User: How can a nanobody grip a mostly helical site where aromatic and aliphatic side chains, which favor burial, lie among amides and charges that need water or hydrogen-bond partners? The target is a Bacteroidales restriction endonuclease, possibly one domain of it.

Target: MKDVCQLTDGEKKIGKGICLDAKYLRGKSSANVLNKGKFVYNGDNIILVDGENSGEVFTVPQDGYMGSTFKQLWLSSVMWKPYILAFILFYKEELRNSKRGAAIPHLNKELFYNLLIGIPPLAEQKRIACQINNLFQLIK

Starting nanobody: EVQLVESGGGLVQAGGSLRLSCAASGSTISDNPMGWYRQAPGKQRVVVASIFIGGFVLYSNSVKGRFTISRDNAKNTVYLQMNSLKPEDTAVYYCWLHDEYRLLYWGQGTQVTVSS

Here is the predicted structure of the unmutated complex.
Amino acid sequence: MKDVCQLTDGEKKIGKGICLDAKYLRGKSSANVLNKGKFVYNGDNIILVDGENSGEVFTVPQDGYMGSTFKQLWLSSVMWKPYILAFILFYKEELRNSKRGAAIPHLNKELFYNLLIGIPPLAEQKRIACQINNLFQLIK
Amino acid sequence: EVQLVESGGGLVQAGGSLRLSCAASGSTISDNPMGWYRQAPGKQRVVVASIFIGGFVLYSNSVKGRFTISRDNAKNTVYLQMNSLKPEDTAVYYCWLHDEYRLLYWGQGTQVTVSS
Repeated sequence: MKDVCQLTDGEKKIGKGICLDAKYLRGKSSANVLNKGKFVYNGDNIILVDGENSGEVFTVPQDGYMGSTFKQLWLSSVMWKPYILAFILFYKEELRNSKRGAAIPHLNKELFYNLLIGIPPLAEQKRIACQINNLFQLIK
Repeated sequence: EVQLVESGGGLVQAGGSLRLSCAASGSTISDNPMGWYRQAPGKQRVVVASIFIGGFVLYSNSVKGRFTISRDNAKNTVYLQMNSLKPEDTAVYYCWLHDEYRLLYWGQGTQVTVSS
């Protein structure tokens, strides 16, 4: 995993921008405006690293400042993006580190970077990603 | 109608082995994604092992290197070989099948209990 995916902090920026927190991204709140922070762009991927939903990935729907519970995902161009995201989905419950004694889950960064992910031909990447996504739509 | 029947569960000492079987009827397994999930008391369901179209296999990290999924198309059966069992592997294990019509089937489950 570490060779094809990294947790990053976005771009430090000053200026008015919308706050992309989890409530807003789920459609549960109006956006707040911030004057500085860690900026991400439309189409970027961000992952929750703190809280009960740690490991959940969002596609940024508009430019703005990512909330403090997020990290940005850098994805290597040698991989088809939905394929990497499907692997994160498959491992989400294990990545959601609810270690003994911890009241609030966090993303297990050690596990995240140590996941083994293959690099099959593009057609196979597409087929695998589809099957993983179909499984998790039905299993919950 | 697709039916899945799990077997091979039981009580085993830590470090021991079990082989779970899932016999399918009403559909052939050879072309369909199949796998195993488990649920411990009071915990969420966790996917343990999956075998996908084209023979691609994926394991949860907690069982990788210890568990092996396989299938025998002649017997229409999928297996989970569980080695080096730990107390945290204690759960009800369910076999699942995802058919060509996007329907998910699962069995009644088989209890695995690993004593320390």

Expert: It has to match both shape and polarity, and the starting design has no reliable pose. Every structure and outcome here is computed, with nothing measured. Numbering is sequential along each chain. Mutations are always in the binder, and each variant builds on the parent, the best design so far.

User: What does H98→N do in CDR3?

Expert: It is predicted to be helpful and is kept. A defined pose emerges, with N98 hydrogen-bonding to target N134. The smaller amide may suit that partner better than histidine's ring does.

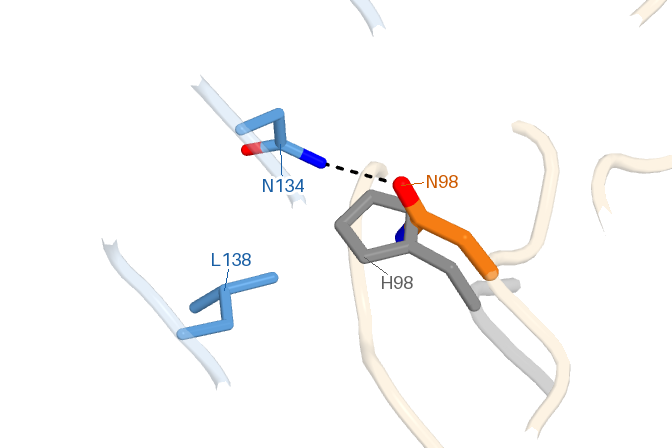
H98→N beside target N134 and L138, with the old side chain gray, the new one orange and target residues blue. Each close-up shows one of several predicted models, with close polar atoms joined by dashes; the description keeps to bonds found in a majority of the models.

User: And F56→G in CDR2?

Expert: This variant is predicted to bind worse. F56 lies against target F87 and I128, whereas glycine makes no lasting contact. Binder L58 also loses F87, and although binder F52 reaches I128, that apparently cannot replace the ring.

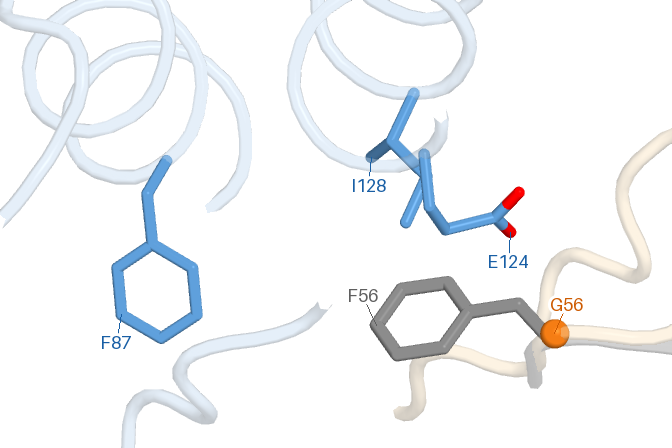
F56→G with target F87, E124 and I128.

User: What about P33→D, F52→I and L104→Q together?

Expert: They are predicted to be very damaging. In the parent, P33 touches target Q131, F52 meets Q131 and I132, and L104 covers L138 and I139. The variant has no dependable pose, and the blame cannot be divided.

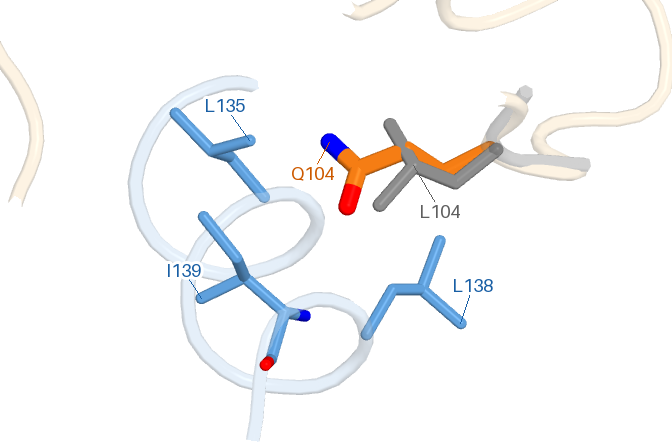
L104→Q, overlaid on the parent's pose, with target L135, L138 and I139.

User: How do I53→S and L58→M fare?

Expert: The pair is predicted to be advantageous and carries forward. S53 keeps the backbone hydrogen bond to target Q131 but gives up isoleucine's packing there. M58 retains target F87 and F90 and adds Y91 and I132, perhaps through its longer, flexible chain. Binder F52 gains target F90 and I128, while binder V47 leaves target L135. Neither mutation can take sole credit.

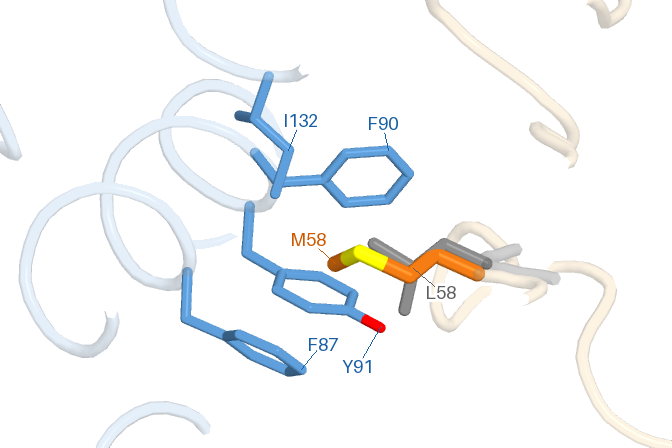
L58→M with target F87, F90, Y91 and I132.

User: What happens with L104→S?

Expert: It is predicted to bind better and becomes the parent. Serine still touches target L138, as leucine does. Binder R45 gains a hydrogen bond to that residue's backbone, and binder V47 and F52 reach target L135, though binder R102 stops packing against target N134. A smaller side chain may let the surfaces settle differently.

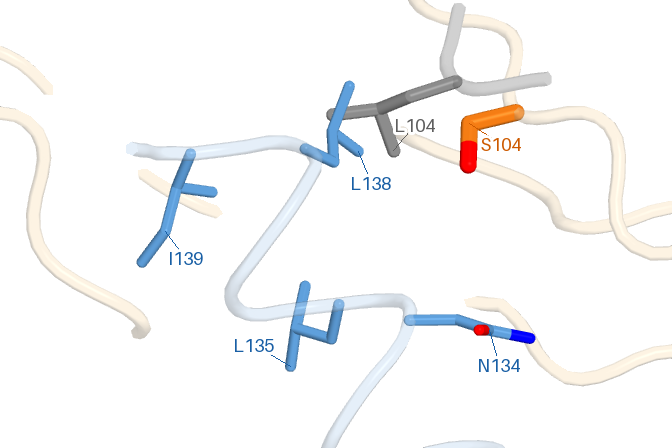
L104→S with target N134, L135, L138 and I139.

User: And E100→P?

Expert: Proline is predicted to be harmful here. Neither residue holds a target contact, so the effect is probably indirect, through a constrained CDR3 backbone. Binder S53 gains a hydrogen bond to target Q131, but R45 loses its bond to target L138, and F52 loses target F90 and L135.

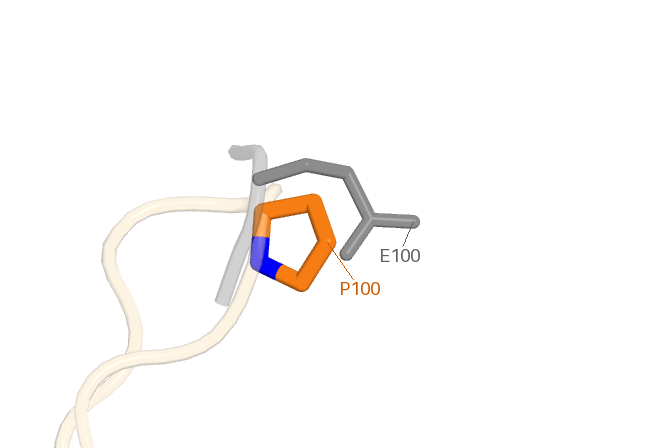
E100→P, with no target residue near enough to draw.

User: What does F52→L do?

Expert: It is predicted to be severely damaging. This CDR2 phenylalanine nestles among target F90, I128, Q131, I132 and L135, and with leucine no convincing pose remains. Hydrophobicity alone seems insufficient without the ring's size and flat shape.

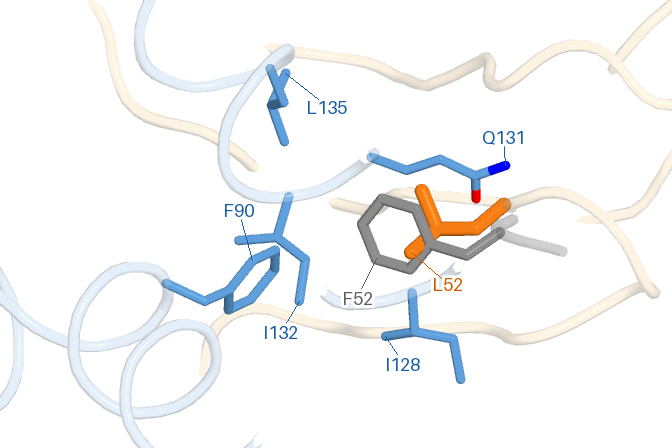
F52→L with target F90, I128, Q131, I132 and L135.

User: How about S53→T with M58→L?

Expert: Predicted binding is worse. In the current parent, S53 hydrogen-bonds to target E124 and R127; threonine drops both and leans on Q131. L58 lacks methionine's contact with target Y91. Binder F52 also loses target F90 and I128, and R45 its bond to target L138. Either mutation could be responsible.

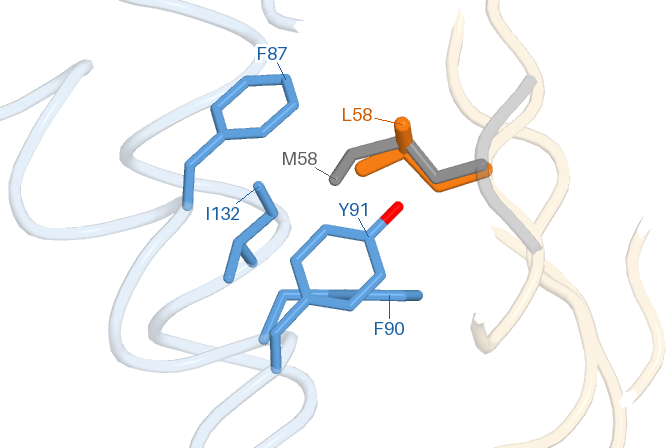
M58→L with target F87, F90, Y91 and I132.

User: And P33→E in CDR1?

Expert: This is predicted to be very harmful. Proline rests against target Q131, and glutamate leaves the nanobody without a clear placement. The position may need proline's compact rigidity, or may tolerate charge poorly.

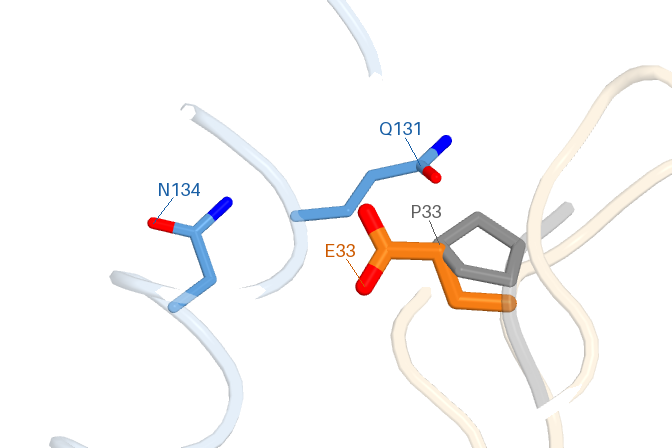
P33→E with target Q131 and N134.

User: What of M58→L with R102→P?

Expert: The combination is predicted to bind worse. Leucine again misses target Y91, and proline forfeits arginine's contact with target C130. Binder S53 gains a bond to target Q131, but R45 releases target L138 and I139, and F52 leaves target F90. The repeated Y91 loss suggests that methionine matters, without isolating it.

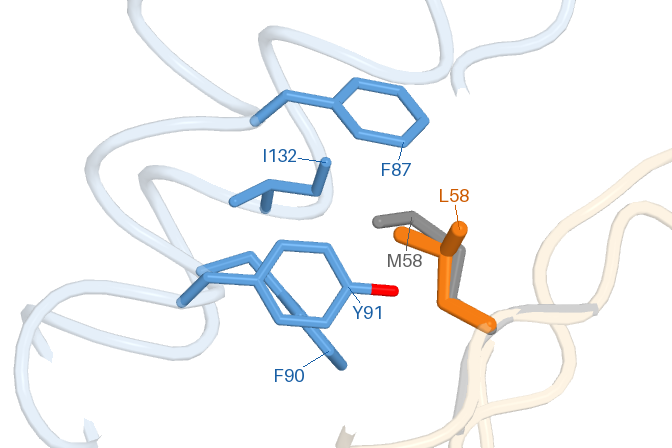
M58→L beside target F87, F90, Y91 and I132.

User: What follows from F52→L, S53→L and R102→T?

Expert: They are predicted to be highly damaging. The ring at 52, the hydroxyl near target E124 and R127, and the arginine against target C130 all go, leaving no trustworthy pose. F52→L does this alone, so it may suffice here.

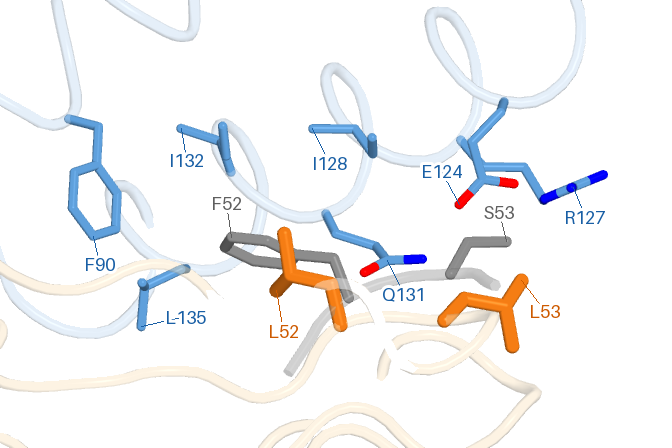
F52→L and S53→L with target F90, E124, R127, I128, Q131, I132 and L135.

User: And G54→D, F56→Y and W96→E?

Expert: This variant is predicted to bind far worse, with no settled pose. In the parent, G54's backbone bonds to target E124, F56 touches target G118 and I128, and W96 covers target L135 and L138. Aspartate might repel E124, and glutamate is a poor partner for leucines, but these effects are not separated.

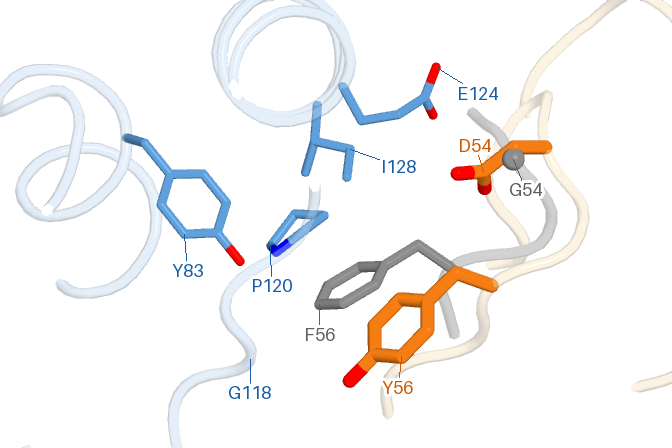
F56→Y and G54→D, overlaid on the parent's pose, with target Y83, G118, P120, E124 and I128.

User: What does F52→Y do?

Expert: It is predicted to be strongly harmful. One added hydroxyl makes the pose uncertain. Phenylalanine's largely nonpolar niche, including target I128, I132 and L135, probably offers that group too little room or no partner.

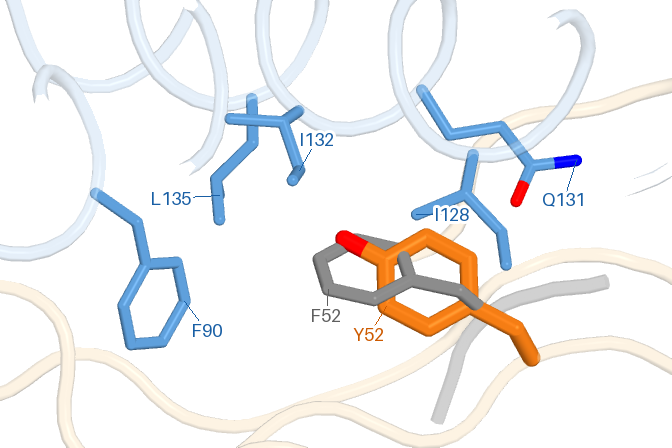
F52→Y, overlaid on the parent's pose, with target F90, I128, Q131, I132 and L135.

User: How about F52→D, S53→T and M58→F?

Expert: Much worse binding is predicted, and no reliable pose emerges. Aspartate would put charge into F52's hydrophobic niche, a plausible cause. Branching at 53 and a rigid ring near target F87 and Y91 may contribute.

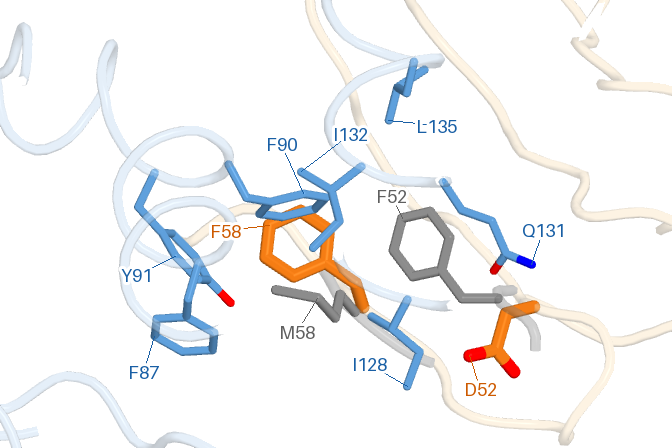
M58→F and F52→D with target F87, F90, Y91, I128, Q131, I132 and L135.

User: And F52→M with G54→S?

Expert: Together they are predicted to be very damaging, leaving the pose unresolved. Methionine may not fill the ring's space, and serine may disturb the turn where G54 bonds to target E124.

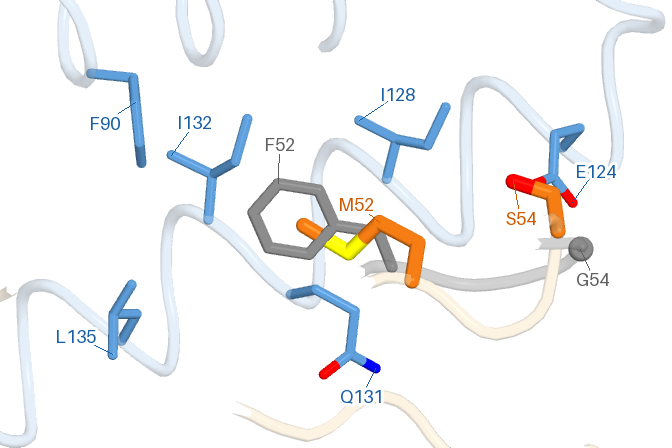
F52→M and G54→S with target F90, E124, I128, Q131, I132 and L135.

User: What about F56→Y, V57→I and L103→R?

Expert: These are predicted to be helpful, and all are kept. Y56 preserves the packing against target G118 and I128 while adding hydrogen bonds to target Y83 and the G118 backbone. Positions 57 and 103 have no persistent target contact before or after. Tyrosine is thus the likeliest contributor, though it is not isolated, and the earlier loss in a variant carrying it probably reflects G54→D or W96→E.

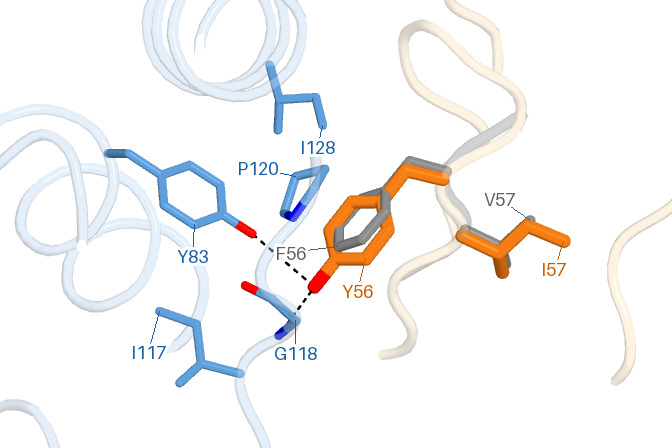
F56→Y and V57→I with target Y83, I117, G118, P120 and I128.

User: Which design is best overall?

Expert: This latest one, which has a confidently modelled interface and is predicted to bind far better than the start. It carries I53→S, F56→Y, V57→I, L58→M, H98→N, L103→R and L104→S.

Final nanobody: EVQLVESGGGLVQAGGSLRLSCAASGSTISDNPMGWYRQAPGKQRVVVASIFSGGYIMYSNSVKGRFTISRDNAKNTVYLQMNSLKPEDTAVYYCWLNDEYRRSYWGQGTQVTVSS

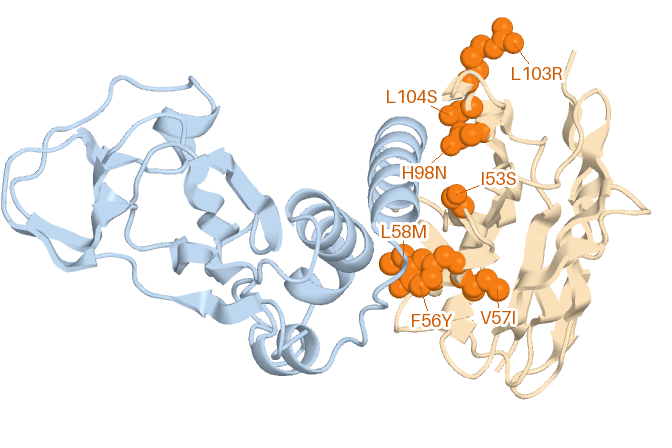
The final complex, with the target pale blue, the binder pale orange and side chains that differ from the start as orange spheres.

User: So what does this target want from a binder?

Expert: The predictions favor a hydrophobic core built on CDR2: phenylalanine at 52, flexible methionine at 58 reaching target Y91, and a ring at 56, probably best as tyrosine. Binder W96 and framework Y37, R45, V47 and W106 extend the cover across target L135, F136, L138 and I139.

Around that core they favor small polar residues: serine at 53 for target E124 and R127, asparagine at 98 for target N134, and serine over leucine at 104. They support keeping binder P33 and G54, and argue against replacing F52, removing the ring at 56, or placing proline at 100 or glutamate at 33. Acidic residues at 54 and 96 also look risky, though that evidence comes only from a combined variant.